User: The target is prefoldin subunit 5 from Taeniidae.

Target sequence: MSGAESVDIATLPLPQIQEIAKQFEQKIQYINASLQQLRMLQGQFASSRDCLKSFNVENKDKSTLIPLTSTLCVPGKLVNPTRVLVDIGTGYFVEMEVEDANKHFTRRIEFIEKQIEKVAPVLAQKTQEHRAIVSVLEAKAKAFMKAQGVKQAS

Starting minibinder: GPVRVLVAIPLDGNVFIVFEVEFPDLEEFLRRLRDRVRVARYVRPDGTRYIAYQLPNGTMIVRRE

Predicted structure:
């Protein structure tokens, strides 16, 4: 019953090999979707951290134009040149120093990197196993159809 | 009349910078945008109540309630 068995797949009936291949494909699709989501989220946090690098305190107390709509800008002044407001999830925003925000996003990026490091090798291994299963399935199906085609032609 | 409010401008989807803005007529501005503005309310741990008007471009106008 264990999925890590060393059973020779080539000895199994075609329907069983087909089911195994389908189960691997479904698992691969799920893992791949999860990995893509992790990479996307990691990229979003990296972009947020990069935006913090361009945040410049040299312009404190300067009035700047703030776009509210495509046709309306209003003058505004930066409230605190060293602090930003961060969306920490669950509908909450936290005001923090730029350095603390940097640390926040760094911690999020590192956490996601660890999840990617756990998942990526599993996906690679499952993909290789699936390709081997499909290769066996195709060889068996071809041999079976060849035998059936000779009999049916007669 | 003129009022001062806080305006949070998104740097991206997770980070905002906060400006103080003087609106000549905030009520008229919000009336013009009526259906295009999302309204949310926030309560800080100290009990302070805020109302946020999120504009279509992601900018939030925040004022103490």
């Amino acid at each position: 019953m264990s999925g890590a068995e060393s059973v020779d797949i080539a000895t199994l009936p075609l329907p069983q090999i087909q089911e195994i291949a389908k189960q691997f494909e479904q698992k691969i699709q799920y893992i791949n979707a999860s990995l893509q989501q992790l990479r996307m989220l990691q990229g979003q946090f990296a972009s947020s951290r990069d935006c913090l690098k361009s945040f410049n305190v040299e312009n404190k107390d300067k009035s700047t134009l703030i776009p509210l709509t495509s046709t309306l800008c209003v003058p505004g002044k930066l409230v605190n040149p060293t602090r930003v407001l961060v969306d920490i999830g669950t509908g909450y925003f936290v005001e923090m120093e730029v350095e603390d925000a940097n640390k926040h996003f760094t911690r999020r990026i590192e956490f996601i990197e660890k999840q990617i490091e756990k998942v990526a090798p599993v996906l690679a291994q499952k993909t290789q196993e699936h390709r081997a299963i499909v290769s066996v399935l195709e060889a068996k199906a071809k041999a079976f159809m060849k035998a059936q085609g000779v009999k049916q032609a007669s | 009349g003129p009022v001062r409010v806080l305006v949070a401008i998104p740097l991206d989807g997770n980070v905002f910078i906060v400006f103080e803005v003087e609106f000549p007529d905030l009520e008229e501005f919000l009336r013009r945008l009526r259906d295009r503005v999302r309204v949310a309310r926030y309560v800080r741990p100290d009990g302070t109540r805020y109302i946020a008007y999120q504009l279509p471009n992601g900018t939030m106008i925040v004022r103490r309630e």

Advisor: All structures and effects described here are computed predictions, not measurements.

User: Does the binder mutant L6V+F23L+L33Q enhance binding to the target?

Advisor: No, predicted binding is about the same, so the starting design remains the parent, the best so far. Binder L23 in strand 2 and Q33 in the helix only graze target L68 and T69, where their predecessors pack, and V6 loses a faint touch on target V79. Binder V21 gains packing against target I66, which may compensate.

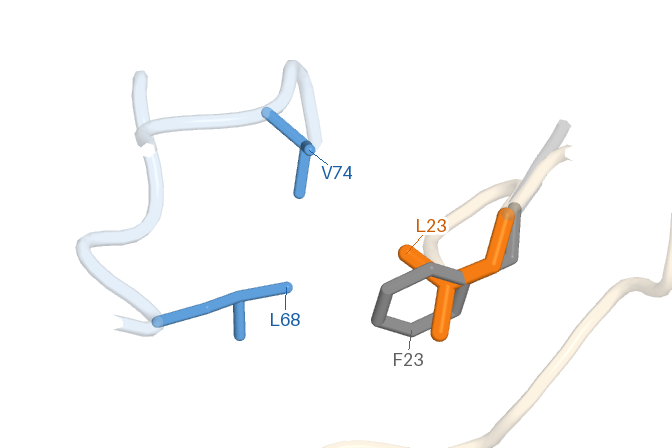
F23L beside target L68 and V74, with the old side chain gray, the new one orange and target residues blue. These views use one predicted model apiece and draw its polar contacts as dashes; only those that persist from model to model count as bonds in the text.

User: Does G13R+L33H+A40G weaken or strengthen binding?

Advisor: It strengthens predicted binding and becomes the parent. In a binder loop, G13 only brushes target D87, whereas R13 rests against target Q44. Binder H33 keeps the contact with target T69, and position 40 has no steady partner either way. Arginine's reach is a plausible cause, though it isn't tested alone.

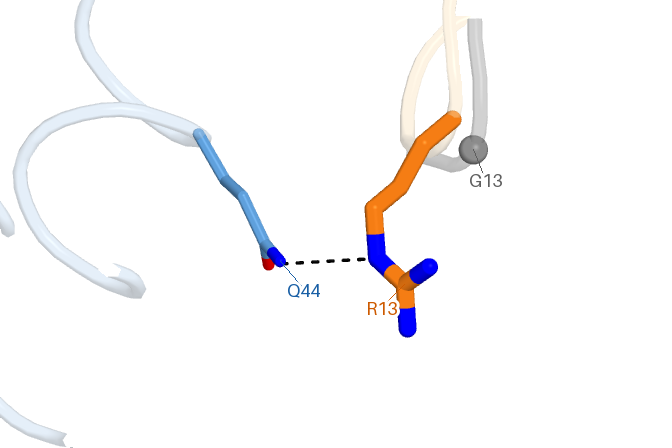
G13R with target Q44.

User: Briefly, how does I17Q+V18I+T59V fare compared with the parent?

Advisor: About equally in the prediction, so the parent stays. On binder strand 2, Q17 keeps target F55 and adds L78, while I18 keeps its backbone hydrogen bond to target V79 and adds contact with E95. Binder position 59 remains peripheral. The extra contacts bring no evident benefit.

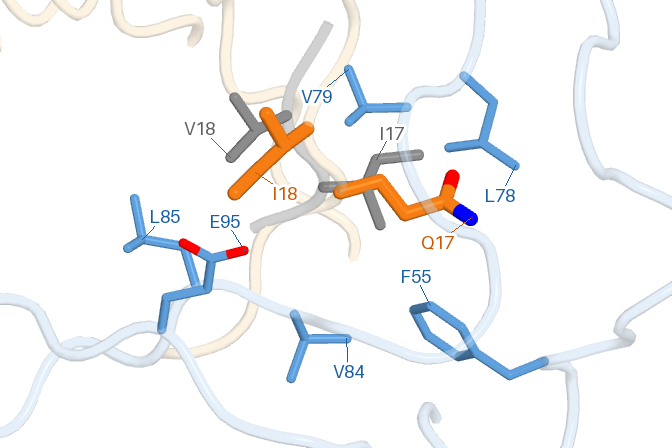
V18I and I17Q among target F55, L78, V79, L85 and E95.

User: Describe the change in predicted affinity from L6A+N57F+M60H.

Advisor: Predicted affinity falls, and the mutant is dropped. Binder M60 in strand 5 lies against target F93, but the more polar H60 hardly reaches it, suggesting that this ring prefers a hydrophobic partner. Binder F57 trades a hydrogen bond to the target P67 backbone for packing on T69 and S70, although binder T59 takes over that bond. Binder A6 loses its light contact with target V79.

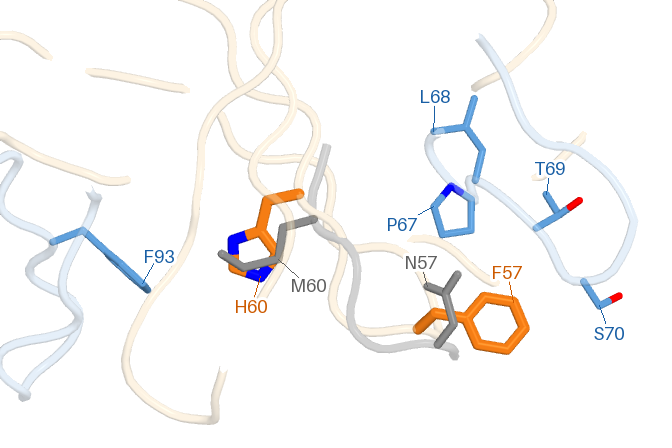
N57F and M60H near target P67, T69, S70 and F93.

User: How's binding affected by V21A+M60I+V62A?

Advisor: Positively, by prediction, and this is the new parent. Binder A21 loosens contact with target V74, I60 keeps target F93, and binder position 62 still has no steady contact. Elsewhere, binder R41 in strand 3 gains backbone hydrogen bonds to target G91 and F93 and packs against Y92, while some other contacts disappear. The changes may together let that strand settle against the target.

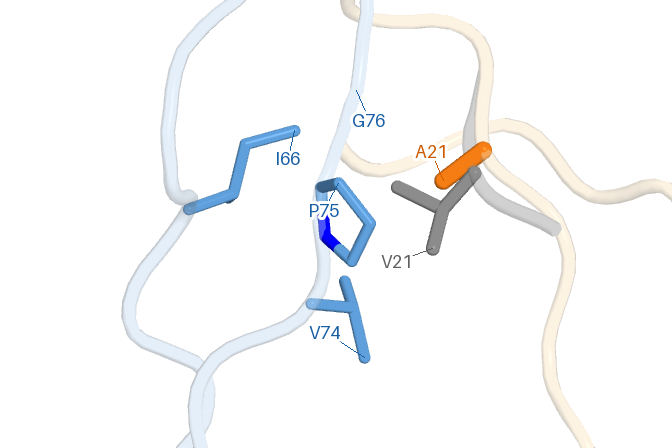
V21A beside target I66, V74, P75 and G76.

User: Does D12Y+V18Y+F29T enhance binding?

Advisor: No, it greatly reduces predicted binding, so the parent stays. Binder Y12 still sits on the target helix but loses aspartate's hydrogen bonds to S47 and S48 there. Binder Y18 gains contacts around target L85 and E95 but loses the backbone bond to V79, and binder T29 leaves target T69 and L72. Binder V43 also loses its backbone bonds to target F93 and E95. Any of these losses could contribute.

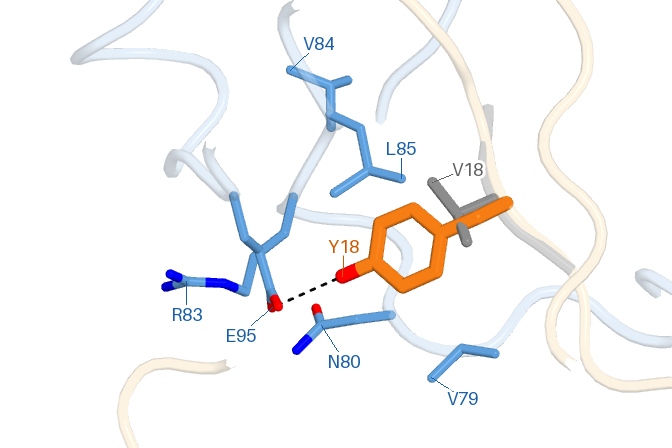
V18Y among target V79, R83, V84, L85 and E95.

User: Does I9M+L11Y+I17F weaken or strengthen binding?

Advisor: Neither; predicted binding is steady, and the parent is kept. Binder M9 meets target I66 as isoleucine does. Binder Y11 keeps target C51 and exchanges F55 for a hydrogen bond to S54, while binder F17 retains target F55 and adds V84. These strand positions seem to accept larger or longer side chains.

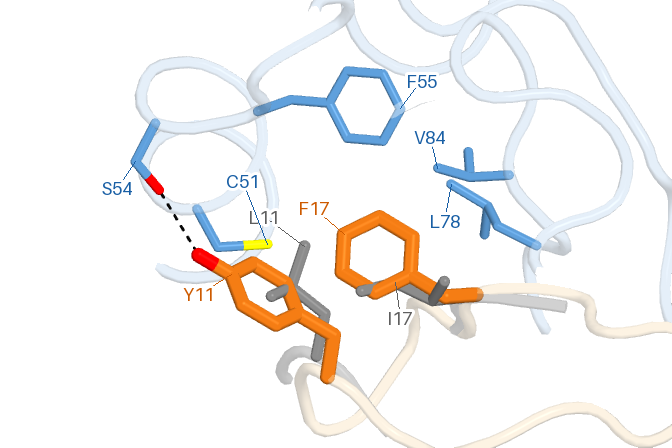
I17F and L11Y with target C51, S54, F55 and V84.

User: How does L11K+V15F+F19T compare with the parent?

Advisor: It is predicted to fare far worse and is discarded. Binder L11 packs against target C51 and F55, whereas charged K11 only skims C51. On binder strand 2, F15 reaches further, to target L52 and V86, but the small T19 loses target T64. Reduced hydrophobic cover or crowding by the new ring could be responsible.

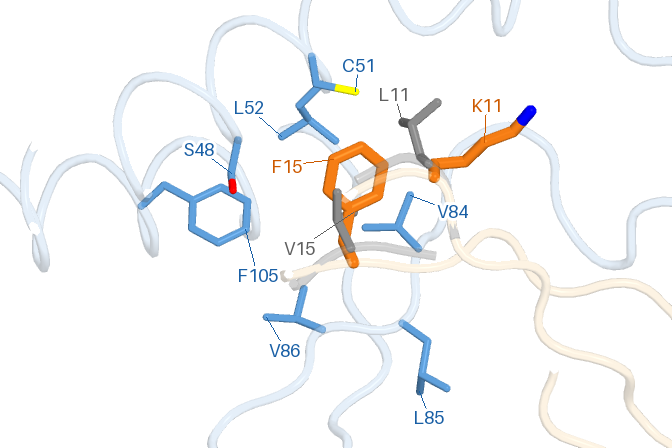
V15F and L11K among target C51, L52, V84, V86 and F105.

User: What happens to predicted affinity with R44N+Q54S+L55M?

Advisor: It falls, so the parent stands. Binder R44 in strand 3 forms a salt bridge with target E95, which short, neutral asparagine cannot replace. On binder strand 4, M55 loosens the packing against target L68, and position 54 remains marginal. Both the charge pair and the leucine contact may matter.

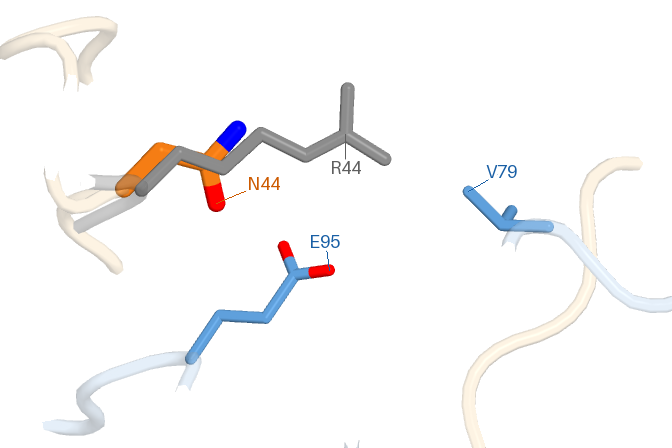
R44N with target V79 and E95.

User: How's binding affected by L6A+L11A+A52S?

Advisor: Hardly at all in the prediction, and the parent is unchanged. Binder A11 gives up most contact with target C51 and F55, binder S52 only brushes target F93, and binder A6 has no steady partner. Binder V15 gains target C51 and L52, perhaps filling in. Leucine at 11 thus appears dispensable.

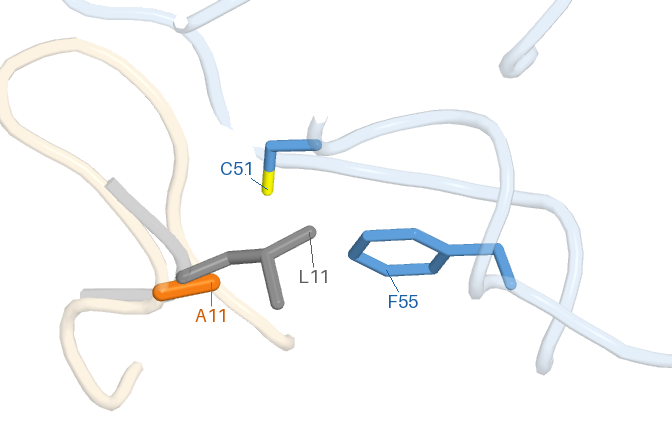
L11A beside target C51 and F55.

User: Does F23I+R38L+R41Q enhance binding?

Advisor: No, it reduces predicted binding and isn't kept. Binder I23 still meets target L68, and binder L38 loses only glancing contacts. Binder Q41 keeps the backbone bond to target G91 but loses the one to F93 and the packing on Y92, while binder V43 comes unpaired from target F93 and E95. A loosened strand 3 is the likely explanation.

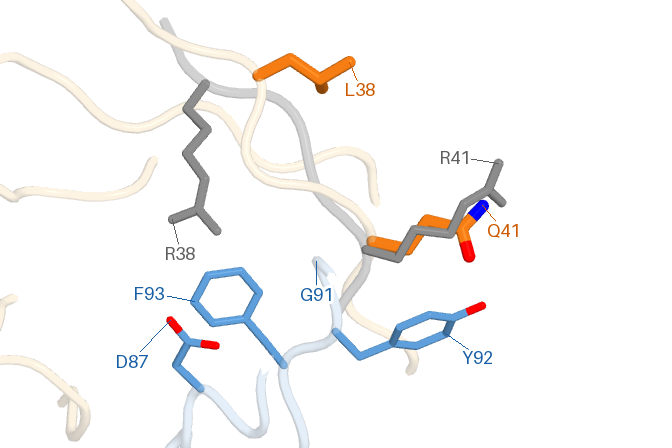
R41Q and R38L near target D87, G91, Y92 and F93.

User: Does V18I+H33L+I60L weaken or strengthen binding?

Advisor: Neither; modelled binding holds level, and the parent stays. Binder I18 keeps its backbone bond to target V79 and adds packing nearby, while binder position 33 has no steady contact before or after. Binder L60 covers target F93 as isoleucine does, consistent with that ring accepting several hydrophobic shapes.

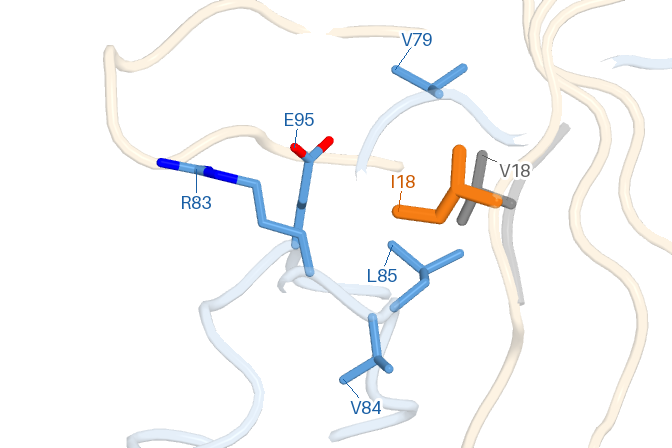
V18I among target V79, V84, L85 and E95.

User: How does E20Y+F29I+N57F fare?

Advisor: About equally by prediction, so it isn't adopted. Binder Y20 retains the backbone bond to target K77 and adds V79. Binder I29 loses firm contact with target T69 and L72, while binder F57 swaps a hydrogen bond to the target L68 backbone for packing on L68 and T69. With N57F and L6A each tolerated in other company, M60H becomes the likelier cause of their earlier shared decline.

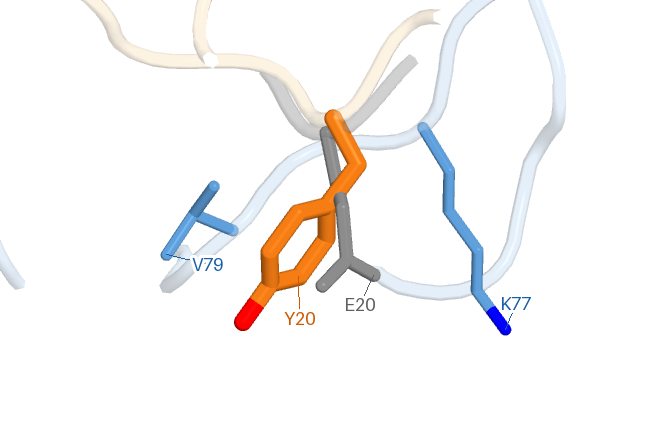
E20Y with target K77 and V79.

User: Describe how predicted affinity responds to D12L+R13G+A21V.

Advisor: It falls sharply, and the parent is retained. Binder L12 loses the hydrogen bonds to target S47 and S48, and binder G13 loses target Q44. Binder V21 regains target V74, but binder V43 loses its backbone pairing. Stripping polar contacts from the target helix probably hurts, although two of these changes also undo parts of earlier gains.

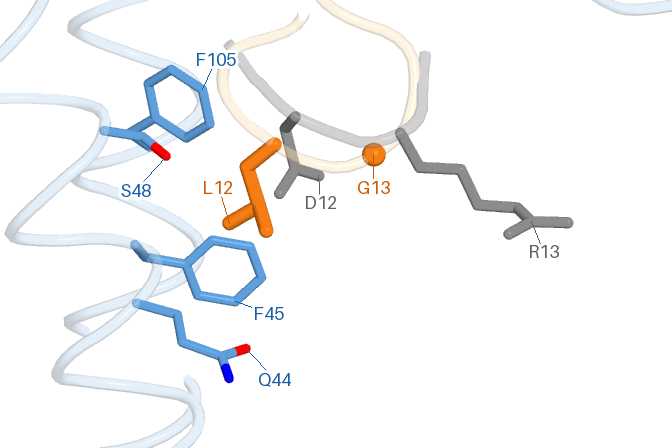
D12L and R13G near target Q44, F45, S48 and F105, with the old binder laid onto the new pose.

User: How's binding affected by L6Y+E20T+I61M?

Advisor: It isn't, really, according to the prediction, so the parent carries on. Binder Y6 turns a faint touch on target V79 into packing, while binder M61 eases off target L68. Binder T20 keeps the bond to target K77, which runs between backbones and so presumably tolerates varied side chains.

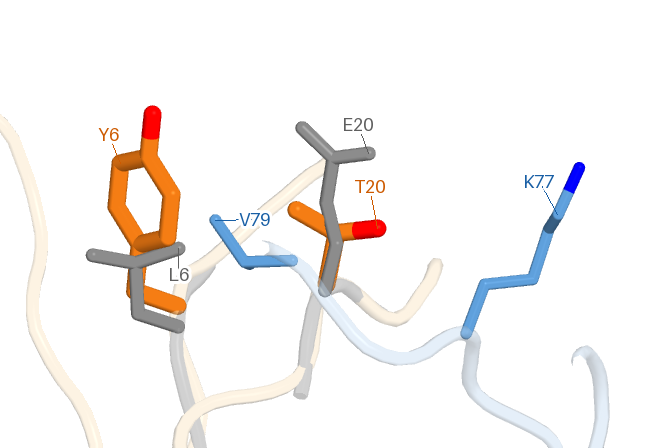
E20T and L6Y beside target K77 and V79.

User: Does N14R+F19P+Y42F enhance binding?

Advisor: No, predicted binding drops steeply, and the mutant is set aside. Binder R14 adds contacts with target Q44 and F45, but binder P19 loses target T64, and neighboring binder V18 loses its backbone bond to target V79. Proline's constrained backbone may distort strand 2. Binder F42, lacking tyrosine's hydroxyl, also loses a hydrogen bond to target E95.

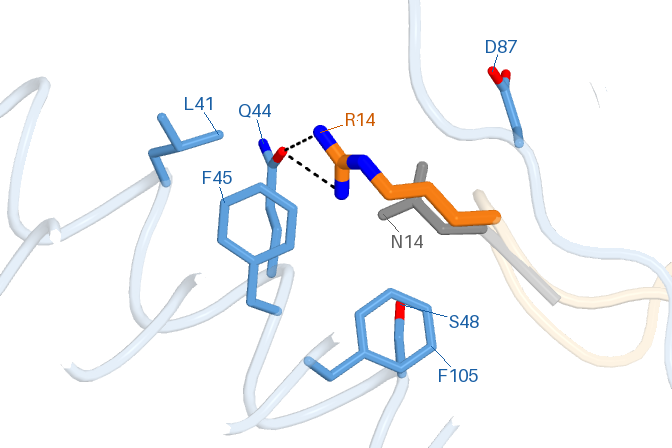
N14R among target Q44, F45, D87 and F105.

User: Does D12G+N14R+Y42F weaken or strengthen binding?

Advisor: It weakens predicted binding, so the parent stays. Binder R14 and F42 behave as in the previous mutant, while G12 abandons the bonds to target S47 and S48, and binder V43 comes unpaired. The milder decline suggests that F19P costs more than D12G alongside the same two changes.

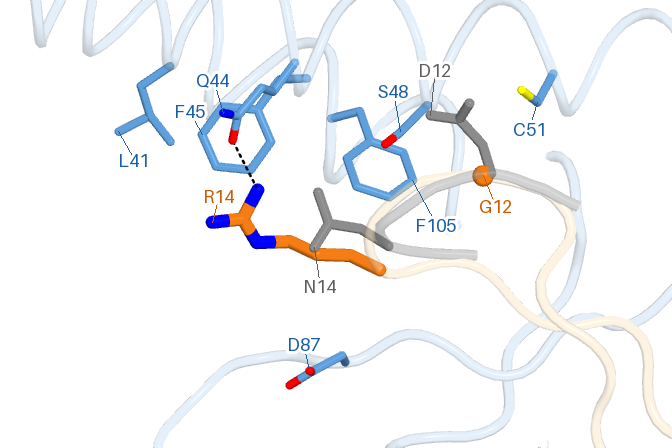
N14R and D12G with target Q44, S48, C51, D87 and F105.

User: How does F16M+E20I+Y42M fare relative to the parent?

Advisor: It is predicted to fare worse and is dropped. Binder M16 keeps contact with target L85 and F93, and binder I20 keeps its backbone bond to target K77. Binder M42, however, loses both target L85 and E95. That loss is a plausible cause, though methionine at 16 may also fill its space less well than phenylalanine.

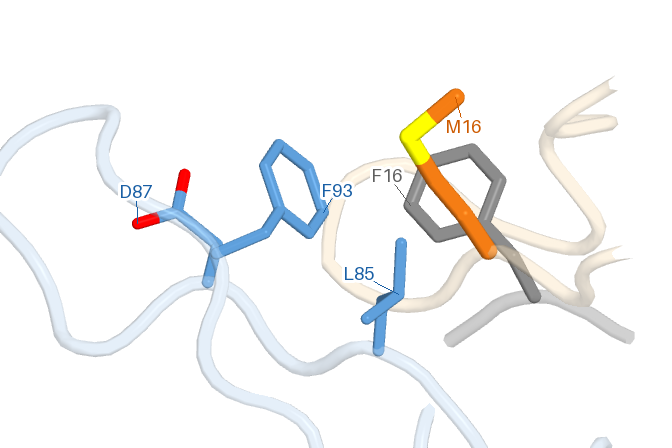
F16M beside target L85, D87 and F93.

User: Which design is best overall, and what does this target want from a binder?

Advisor: The best carries G13R+L33H+A40G and V21A+M60I+V62A. It is predicted to bind far better than the start, with a confidently modelled interface.

Final sequence: GPVRVLVAIPLDRNVFIVFEAEFPDLEEFLRRHRDRVRVGRYVRPDGTRYIAYQLPNGTIIARRE

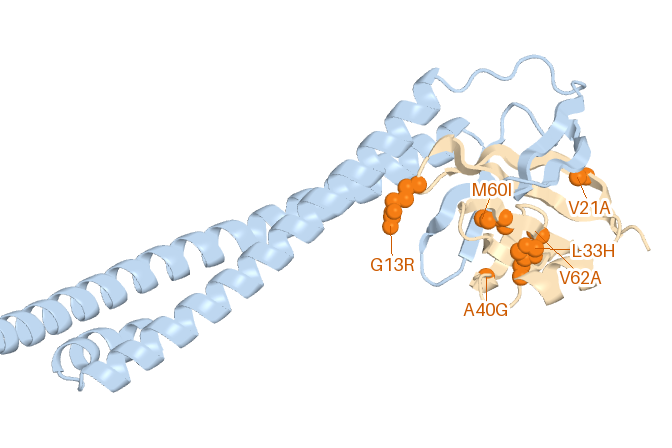
The final complex, with the target pale blue, the binder pale orange and side chains that differ from the start as orange spheres.

The predictions favor backbone pairing along two stretches. Binder N14, F16, V18 and E20 bond to target D87, L85, V79 and K77, respectively, while binder R41 and V43 pair with target G91, F93 and E95.

They also favor polar side chains at particular spots: binder D12 for hydrogen bonds to target S47 and S48, a long R13 reaching target Q44, and binder Y42 and R44 offering target E95 a hydroxyl and a positive charge. Hydrophobic side chains suit much of the rest, with binder V15 against target V84 and F105, binder F19 against target I66 and L78, binder F16 and isoleucine or leucine at 60 against target F93, and binder L55 against target L68. Binder positions 6, 17, 20 and 33 appear permissive.

Because the changes come in groups, single-residue preferences remain inferences. Still, the predictions argue against replacing binder D12, R41, Y42 or R44, putting proline or threonine at 19, or using histidine at 60. Lysine at 11 and aromatic rings at 15 or 18 are also suspect. They favor preserving the strand pairing and polar anchors over simply adding contacts.